# An antibody Fv against a short chain dehydrogenase-like domain

The target was a short chain dehydrogenase-like proteobacteria domain-containing protein from Erythrobacteraceae. All structures and binding outcomes described here were computed, and none was measured.

Target sequence: MGEARHVDWECQRDLPQGALNAHTFFVSQMLPIVREAIEDAACLSLTVALPPAGSDHDGWRKSLAGDLARTYAPKRVNIAGGEPGAALDRVLDYLKDAPGVTGHYVQAHD

Starting Fv, numbered sequentially along each chain: VH: EVQLVQSGAEVKKPGASVKVSCKASGFSDTSGLFHWVRQRPGQGLEWIGWINVENGEPMFDPKFQGKARITVDASISTAYLELSRLRSDDTAVYYCSRLLSRYWGQGTLVTVSS VL: AVVMTQTPLSLPVTLGQPASISCKSSQSLLQRNYNMYVNWFQQRPGQSPKRLIYLTKNLTSGVPDRFSGSGSGTDFTLKISRVEAEDLGVYYCWQILDLQATFGQGTKLEIK

Predicted complex (target, then binder):
């Protein structure tokens, strides 16, 4: 039987260029979907995986992770960043099973 | 227990209007979306639109723009779909759903016949 | 408007064998940089739809793990590793794009 306690959502393509544009797009287009996934009683933890981005995106990604974690506590909410592949998979696996780890933006590195 | 309970079947004449309700119970959320979906006899699912409970703002598939009106009364956790100027091809089962369509109402049959 | 195209539209299967359903979006990634995902639903005769998979890969609670979802870009797949009699019905893919949702036309799974 399937388990629904942890949810991964992997963004499969680049967000709009520029930190302000990417942040605006995420909040308007993706955030309602993320919130509905978190609000399901079966969801205890969620990670959004975003494509890699320059450091100018760190601010909005970190702030959003923190806001989601505070809003939905005691559920854990984190944001991961990286290219699809083994490094990102390791970050997602870590966040899935890390009690107490919430509100973080974790980047995958080679 | 999480439930979406819709109002009962309706029989209408062409040109009339109908208002279908969808009452949510057992949900712990204070925000989210109500989706409305149509299924005509023998056909597939068609998305009509949604409404954001938090701000009362709806969004529609273009082909339902001006035909459908979606509202929500957050105080009783109930969303409404109103269809105007009904035609015989509006005969369908109408469903509501929530939480990325995790939960579905039982459906409401609206029959439009002369 | 985005069209979600499912193949096949009819899928006769033998119990115990695998099944695969494809869903393709008409929206080109090269034209717009949208984040693409699908949800998958099963509808048995006379019942409301039941969500199987959401956000491309996540199994809904209570759904058997013989169901799986995958895909990227505009191409998405639902797989059943071993078809059982309870799997009959019509399967739909669904996504939200540009604040609007769209269903595929459905795939009727028939047990032989």
């Amino acid at each position: 039987m399937g388990e629904a306690r942890h949810v991964d959502w992997e963004c499969q393509r680049d967000l709009p260029q520029g930190a302000l544009n990417a942040h605006t797009f995420f909040v308007s287009q993706m955030l309602p979907i993320v919130r509905e996934a978190i609000e399901d009683a079966a969801c205890l933890s969620l990670t959004v995986a975003l494509p890699p981005a320059g450091s100018d995106h760190d601010g909005w990604r970190k702030s959003l992770a923190g806001d989601l974690a505070r809003t939905y506590a005691p559920k854990r909410v984190n944001i991961a960043g990286g290219e699809p592949g083994a490094a990102l998979d390791r970050v997602l696996d870590y966040l899935k099973d890390a009690p107490g780890v919430t509100g973080h933006y974790v980047q995958a590195h080679d | 227990e999480v439930q979406l309970v819709q109002s009962g079947a309706e029989v209408k004449k062409p040109g009339a209007s109908v208002k279908v309700s969808c009452k949510a119970s057992g949900f712990s959320d204070t925000s989210g979306l109500f989706h409305w979906v149509r299924q005509r006899p023998g056909q597939g699912l068609e998305w009509i639109g949604w409404i954001n409970v938090e701000n009362g703002e709806p969004m529609f598939d273009p082909k339902f723009q001006g035909k459908a009106r979606i509202t929500v009364d957050a105080s009783i956790s109930t969303a409404y779909l109103e269809l105007s100027r009904l035609r015989s091809d509006d005969t369908a089962v109408y469903y509501c759903s929530r939480l990325l369509s995790r939960y579905w109402g039982q459906g409401t049959l609206v029959t439009v016949s002369s | 408007a985005v069209v979600m195209t499912q193949t096949p539209l009819s899928l006769p299967v033998t119990l115990g064998q695998p099944a695969s359903i494809s869903c393709k979006s008409s929206q080109s990634l090269l034209q717009r940089n949208y984040n693409m995902y699908v949800n998958w639903f099963q509808q048995r005769p006379g019942q409301s739809p039941k969500r199987l998979i959401y956000l491309t890969k996540n199994l809904t609670s209570g759904v058997p793990d013989r169901f799986s979802g995958s895909g990227s870009g505009t191409d998405f797949t639902l797989k059943i590793s071993r078809v059982e009699a309870e799997d009959l019905g019509v399967y739909y893919c669904w996504q939200i794009l540009d604040l609007q949702a769209t269903f595929g036309q459905g795939t009727k799974l028939e047990i032989k």

The heavy chain sat against a target helix, where L33, L99 and L100 packed on target E36, and L100 also covered I33 and A37. Heavy E54, heavy R102 and light R51 formed salt bridges, the first with target R35 and the others with D40. The light chain lay along a target strand, with Y54 on V7, N58 at the backbone of D8, and Y37 and L55 on W9.

Each mutant was built on and compared with the parent, the best design up to that point.

## 1. Heavy S31I

This mutant was predicted to bind more strongly than the starting design. In CDR-H1, serine had hydrogen-bonded to target R35 and E39, whereas isoleucine only grazed them. Light N58 also gained packing on target V7. The local contacts did not explain the gain, though exposed hydrogen bonds may be worth little when water can replace them. The mutant became the parent.

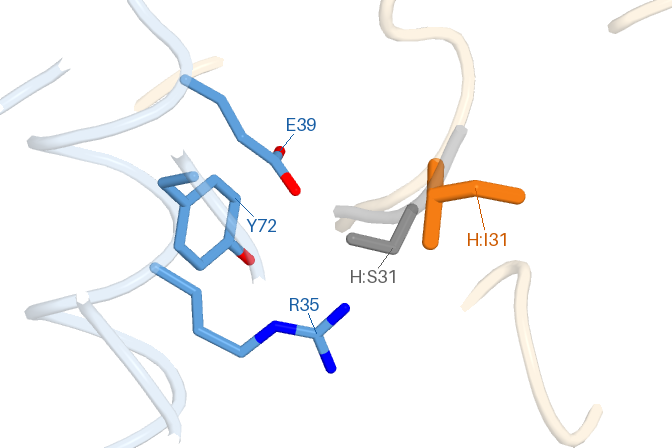
Heavy S31I beside target R35, E39 and Y72, with the old side chain gray, the new one orange and target residues blue. The close-ups each come from a single predicted structure, whose polar contacts are dashed; the text follows the consensus of the predictions, so the two can differ.

## 2. Heavy L100S + R102W

For predicted binding, this pair was severely detrimental, and no reliable pose emerged. In the parent's CDR-H3, L100 had packed on target I33, E36 and A37, and R102 had paired with target D40. Serine offers little nonpolar surface and tryptophan has no charge, so either mutation could have been responsible.

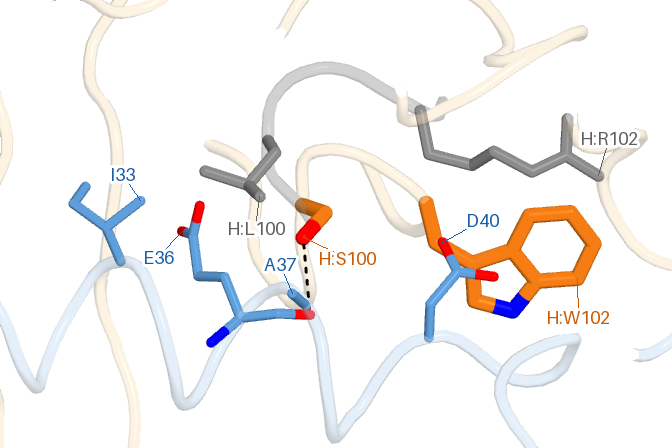
Heavy L100S + R102W with target I33, E36, A37 and D40.

## 3. Light T60S + L99S

Modelled binding worsened greatly. Light L99 in CDR-L3 had packed on target Q29, which serine hardly reached, and heavy L99 lost its packing on target E39. Light position 60 went from no stable contact to brushing target R5. The lost packing was the likelier cause, although the mutations were not separated.

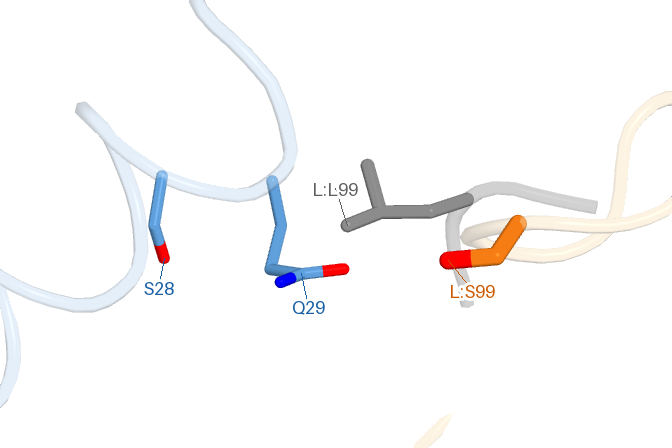
Light L99S near target S28 and Q29.

## 4. Heavy L33V + light N58D

Computed affinity fell steeply, and the complex could not be placed with confidence. Heavy L33 had packed on target E36 and bonded to it through its own backbone. Light N58, in CDR-L2, had packed on target V7 and hydrogen-bonded to the backbone of D8. Aspartate lacks asparagine's donor group and brings a charge near D8, a plausible but unisolated liability.

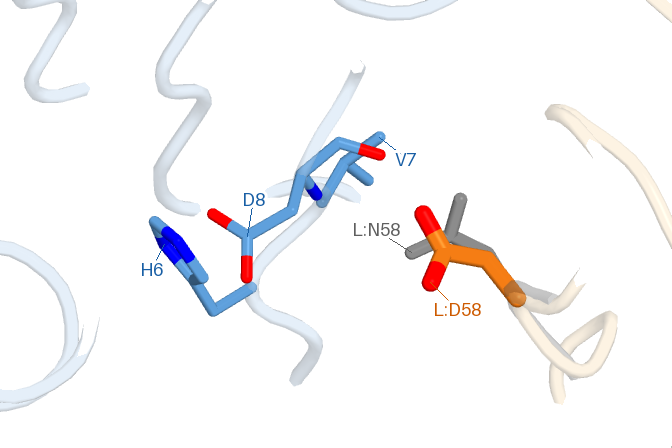
Light N58D by target H6, V7 and D8, with the mutant laid onto the parent's pose.

## 5. Heavy L33N + light L59E

The predicted outcome was a loss of affinity. Heavy N33 still packed on target E36, but the backbone hydrogen bond was gone. Light Y37 left target I33 and bonded to the backbone of E10. Light position 59 had no stable contact before or after, which pointed tentatively to the heavy mutation.

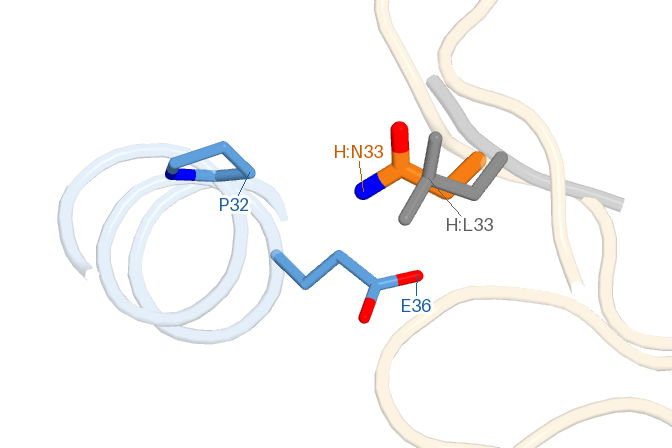
Heavy L33N next to target P32 and E36.

## 6. Heavy P58T + light N35I

With these mutations, binding was expected to go up. Heavy position 58 in CDR-H2 made no lasting contact as either residue. Light N35 had skimmed target W9, C11, R13 and M30, and isoleucine held no stable contact.

The differences lay elsewhere: light M36 packed on target W9 and F25, and the backbone of light D98 bonded to Q29 as light L99 lost its packing there. The benefit may have come from resettled loops, and neither mutation could be credited alone. Both were carried forward.

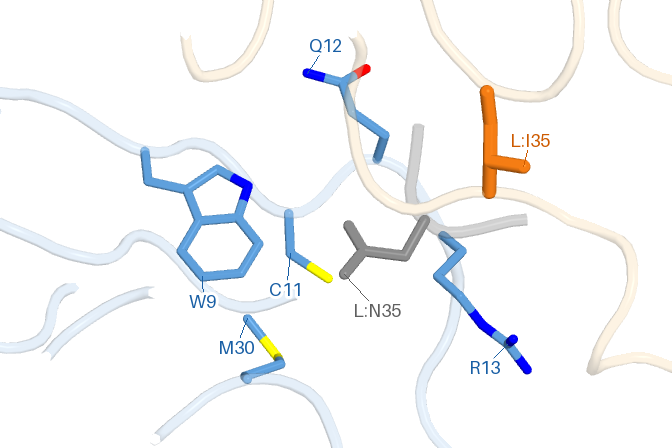
Light N35I among target W9, C11, Q12, R13 and M30.

## 7. Light T56L

The mutant was predicted to bind far more weakly than the parent. Neither residue at this CDR-L2 position held a contact with the target, yet the pose shifted. Light M36 left target W9 and F25, and light K57 lost a salt bridge to E10. New contacts, including light I35 on target W9, did not compensate. Threonine may have supported the local loop shape.

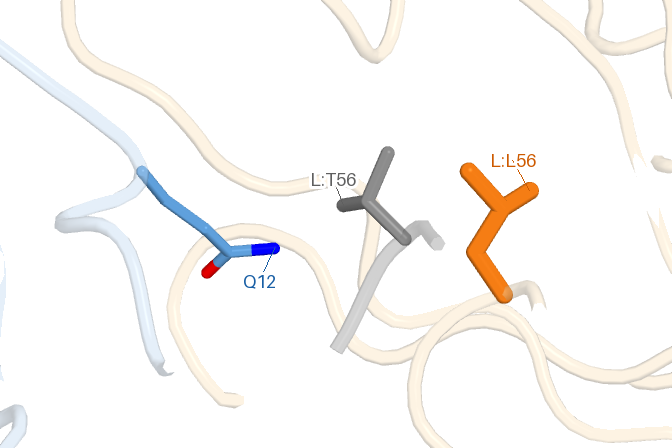
Light T56L near target Q12.

## 8. Light Y37Q + L97E

In the model, this combination was strongly detrimental to binding. Light Y37 had packed on target W9 and I33, whereas glutamine only brushed W9 and E10. Light position 97 lost its faint contact with target R13 and Q29. The pose moved, heavy L100 left target I33, and light N58 lost its bond to D8. A polar amide probably suited the nonpolar W9 and I33 poorly, though L97E may have contributed.

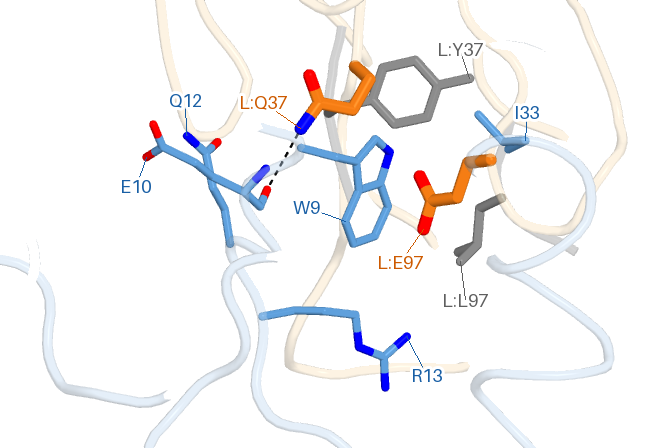
Light Y37Q + L97E with target W9, E10, Q12, R13 and I33.

## 9. Light N58K

Predicted binding worsened sharply, leaving no credible pose. This single mutation showed that the position mattered in its own right. With N58D, it suggested that a short, neutral amide fitted against target V7 and the D8 backbone in a way that neither charged replacement could.

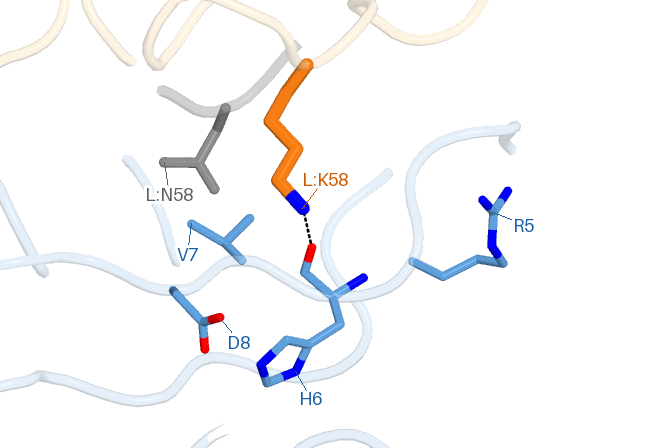
Light N58K alongside target R5, H6, V7 and D8.

## 10. Heavy L33F + L100Y

Modelled affinity fell far below the parent's. Heavy F33 kept the backbone bond to target E36 and reached P32. Heavy Y100 retained packing on target I33 and gained a backbone bond to E36, but lost leucine's packing on E36 and A37. The pose shifted, pulling light M36 and Y37 off target W9. The rings may have been too bulky to sit against the helix.

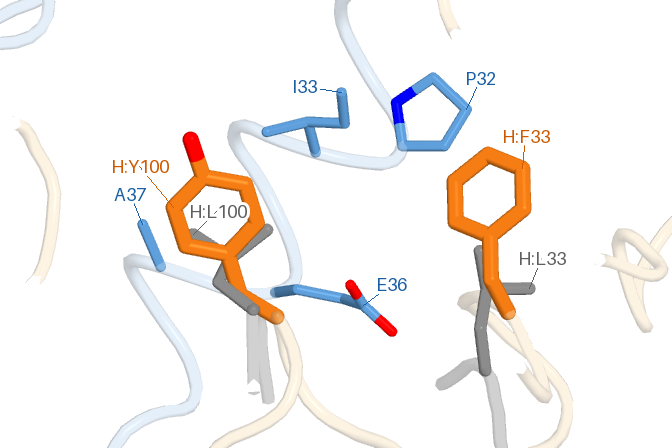
Heavy L33F + L100Y against target P32, I33, E36 and A37.

## 11. Heavy L100Y + light Y34F

The prediction was a large loss of affinity, with no dependable pose. Light Y34 in CDR-L1 had packed on target R13, and phenylalanine removed only its hydroxyl. Suspicion fell more on heavy position 100, where both serine and tyrosine had accompanied large losses, although always with a second mutation.

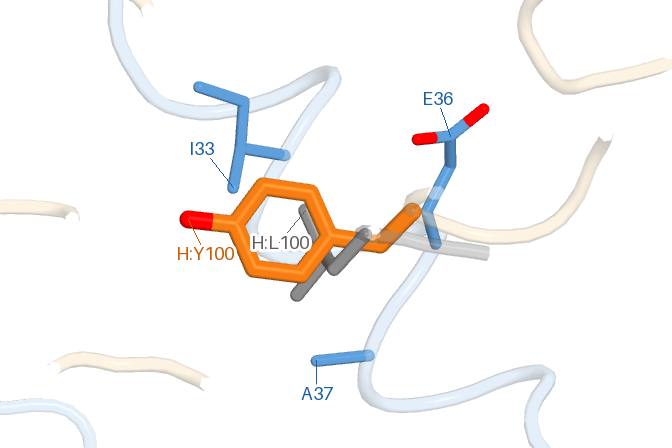
Heavy L100Y facing target I33, E36 and A37.

## 12. Light Y34V + Y37I

With both tyrosines replaced, binding was computed to go up. Light I37 preserved the packing on target W9 and I33, unlike the earlier glutamine, suggesting that the site needed nonpolar surface but no ring. Light position 34 exchanged packing on target R13 for a hydrogen bond from its own backbone.

The backbone of light R32 also bonded to target R13, light I35 packed on W9, and heavy Y103 bonded to D40. Light M36 gave up target W9 and F25, and light D98 lost its backbone bond to Q29. Smaller side chains may have let CDR-L1 settle closer. The pair was retained as the new parent.

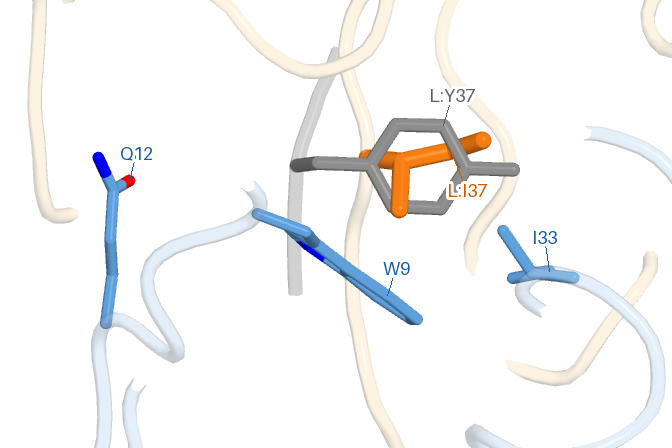
Light Y37I with target W9, Q12 and I33.

## 13. Heavy L33K + light R32K

This mutant was predicted to bind about as strongly as the parent, which was kept. Heavy K33 preserved the backbone bond to target E36 but not the packing, and light K32 only grazed target R13. Hydrogen bonds from heavy Y103 to target D40 and light D98 to Q29 disappeared. Lysine's charge near the acidic helix might have offset these losses, but no new salt bridge was seen.

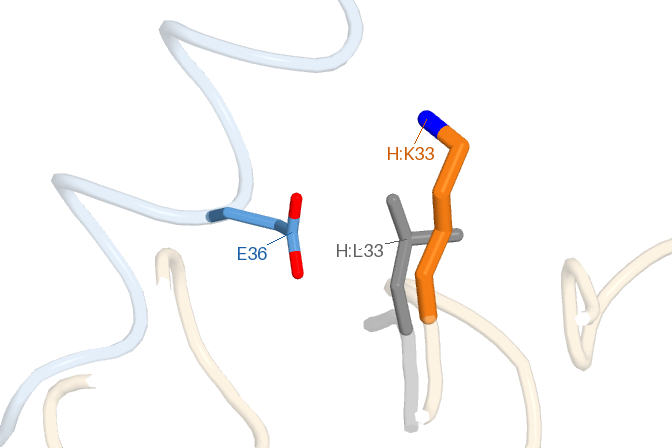
Heavy L33K beside target E36.

## 14. Light V34P

Proline here was highly detrimental to predicted binding. The backbone bonds from light positions 34 and 32 to target R13 were both lost, as were light I35's packing on W9 and heavy Y103's bond to D40. Proline has no backbone NH and restricts the chain, so it probably disrupted the fit of CDR-L1.

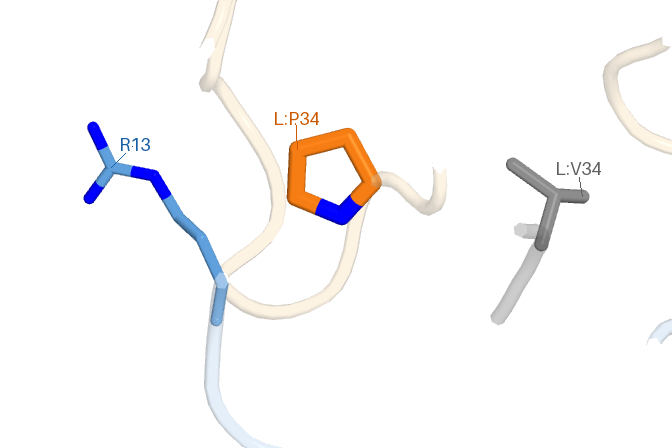
Light V34P at target R13, with the parent laid onto the mutant's pose.

## 15. Light Y54D + L59R

Computed binding worsened greatly. Light framework residue 54 traded packing on target V7 for a salt bridge with R5, while position 59 went from brushing target A4 to brushing R5. Light R51 now lay near the like charge of target R5, and light R32 and I35 lost contacts with R13. The new ion pair apparently could not repay these costs.

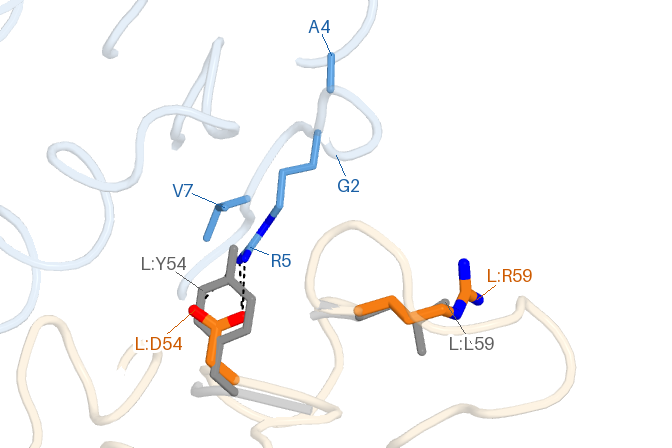
Light Y54D + L59R with target G2, A4, R5 and V7.

## 16. Light V34W + T60I

Predicted affinity fell steeply, and no trustworthy pose was found. Light V34 had bonded to target R13 through its backbone, whereas T60 had scarcely touched target A4. Tryptophan may have crowded CDR-L1, but T60I could not be excluded, since the other mutant at that position had also fared badly.

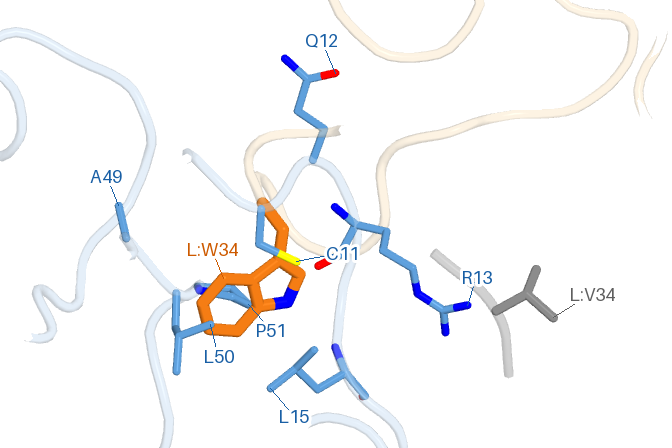
Light V34W near target C11, Q12, R13 and L15, with the mutant laid onto the parent's pose.

## 17. Heavy G32D + light Y54S

The predicted result was a large loss of affinity. Heavy G32 had just touched target E36, and aspartate placed a like charge beside it. Light S54 lost tyrosine's packing on target V7. Heavy E54 also lost its salt bridge to target R35, and light I35 exchanged its hold on Q29 for packing on C11. Repulsion and lost packing were both plausible causes.

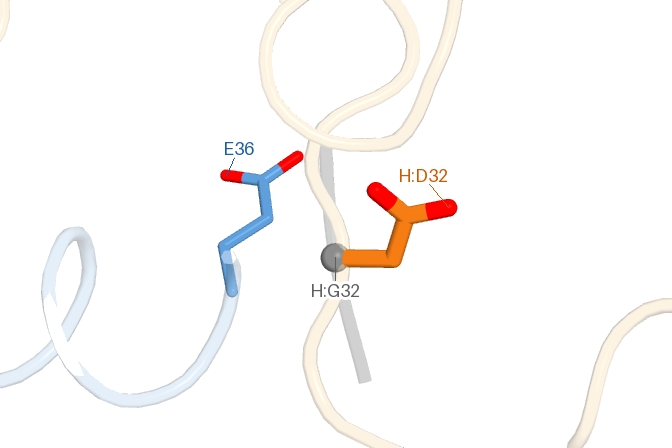
Heavy G32D beside target E36.

## What the predictions favored

The best design was mutant 12, carrying heavy S31I + P58T and light Y34V + N35I + Y37I. It had a confidently modelled interface and was predicted to bind far better than the starting Fv.

Final sequence: VH: EVQLVQSGAEVKKPGASVKVSCKASGFSDTIGLFHWVRQRPGQGLEWIGWINVENGETMFDPKFQGKARITVDASISTAYLELSRLRSDDTAVYYCSRLLSRYWGQGTLVTVSS VL: AVVMTQTPLSLPVTLGQPASISCKSSQSLLQRNVIMIVNWFQQRPGQSPKRLIYLTKNLTSGVPDRFSGSGSGTDFTLKISRVEAEDLGVYYCWQILDLQATFGQGTKLEIK

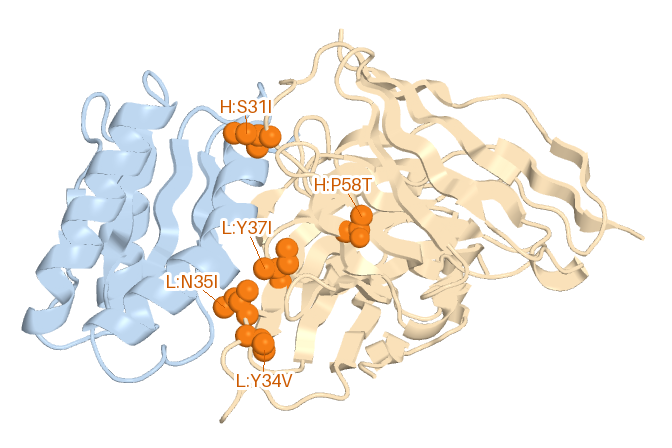
The final complex, with the target pale blue, the binder pale orange and side chains that differ from the start as orange spheres.

Along the target helix, the predictions favored aliphatic side chains: heavy I31 on R35 and E39, and heavy L100 on I33, E36 and A37. Heavy position 33 bonded to target E36 through its backbone as either leucine or lysine. Salt bridges flanked this packing, from heavy E54 to target R35 and heavy R102 to D40.

For the light chain, they favored nonpolar residues around target W9 and I33, supplied by I35, I37, L55 and L99, with I35 also reaching target F25, Q29 and M30. A compact light V34 accompanied the backbone bonds to target R13. Along the target strand, the preferred arrangement kept light Y54 on V7 and N58 at the D8 backbone, with light T56 nearby and K57 paired with E10.

The clearest mutations to avoid, each tested alone, were light V34P, T56L and N58K. Paired mutations argued less firmly against polar replacements at light 37, 54 and 99, serine or tyrosine at heavy 100, and an added acid beside target E36.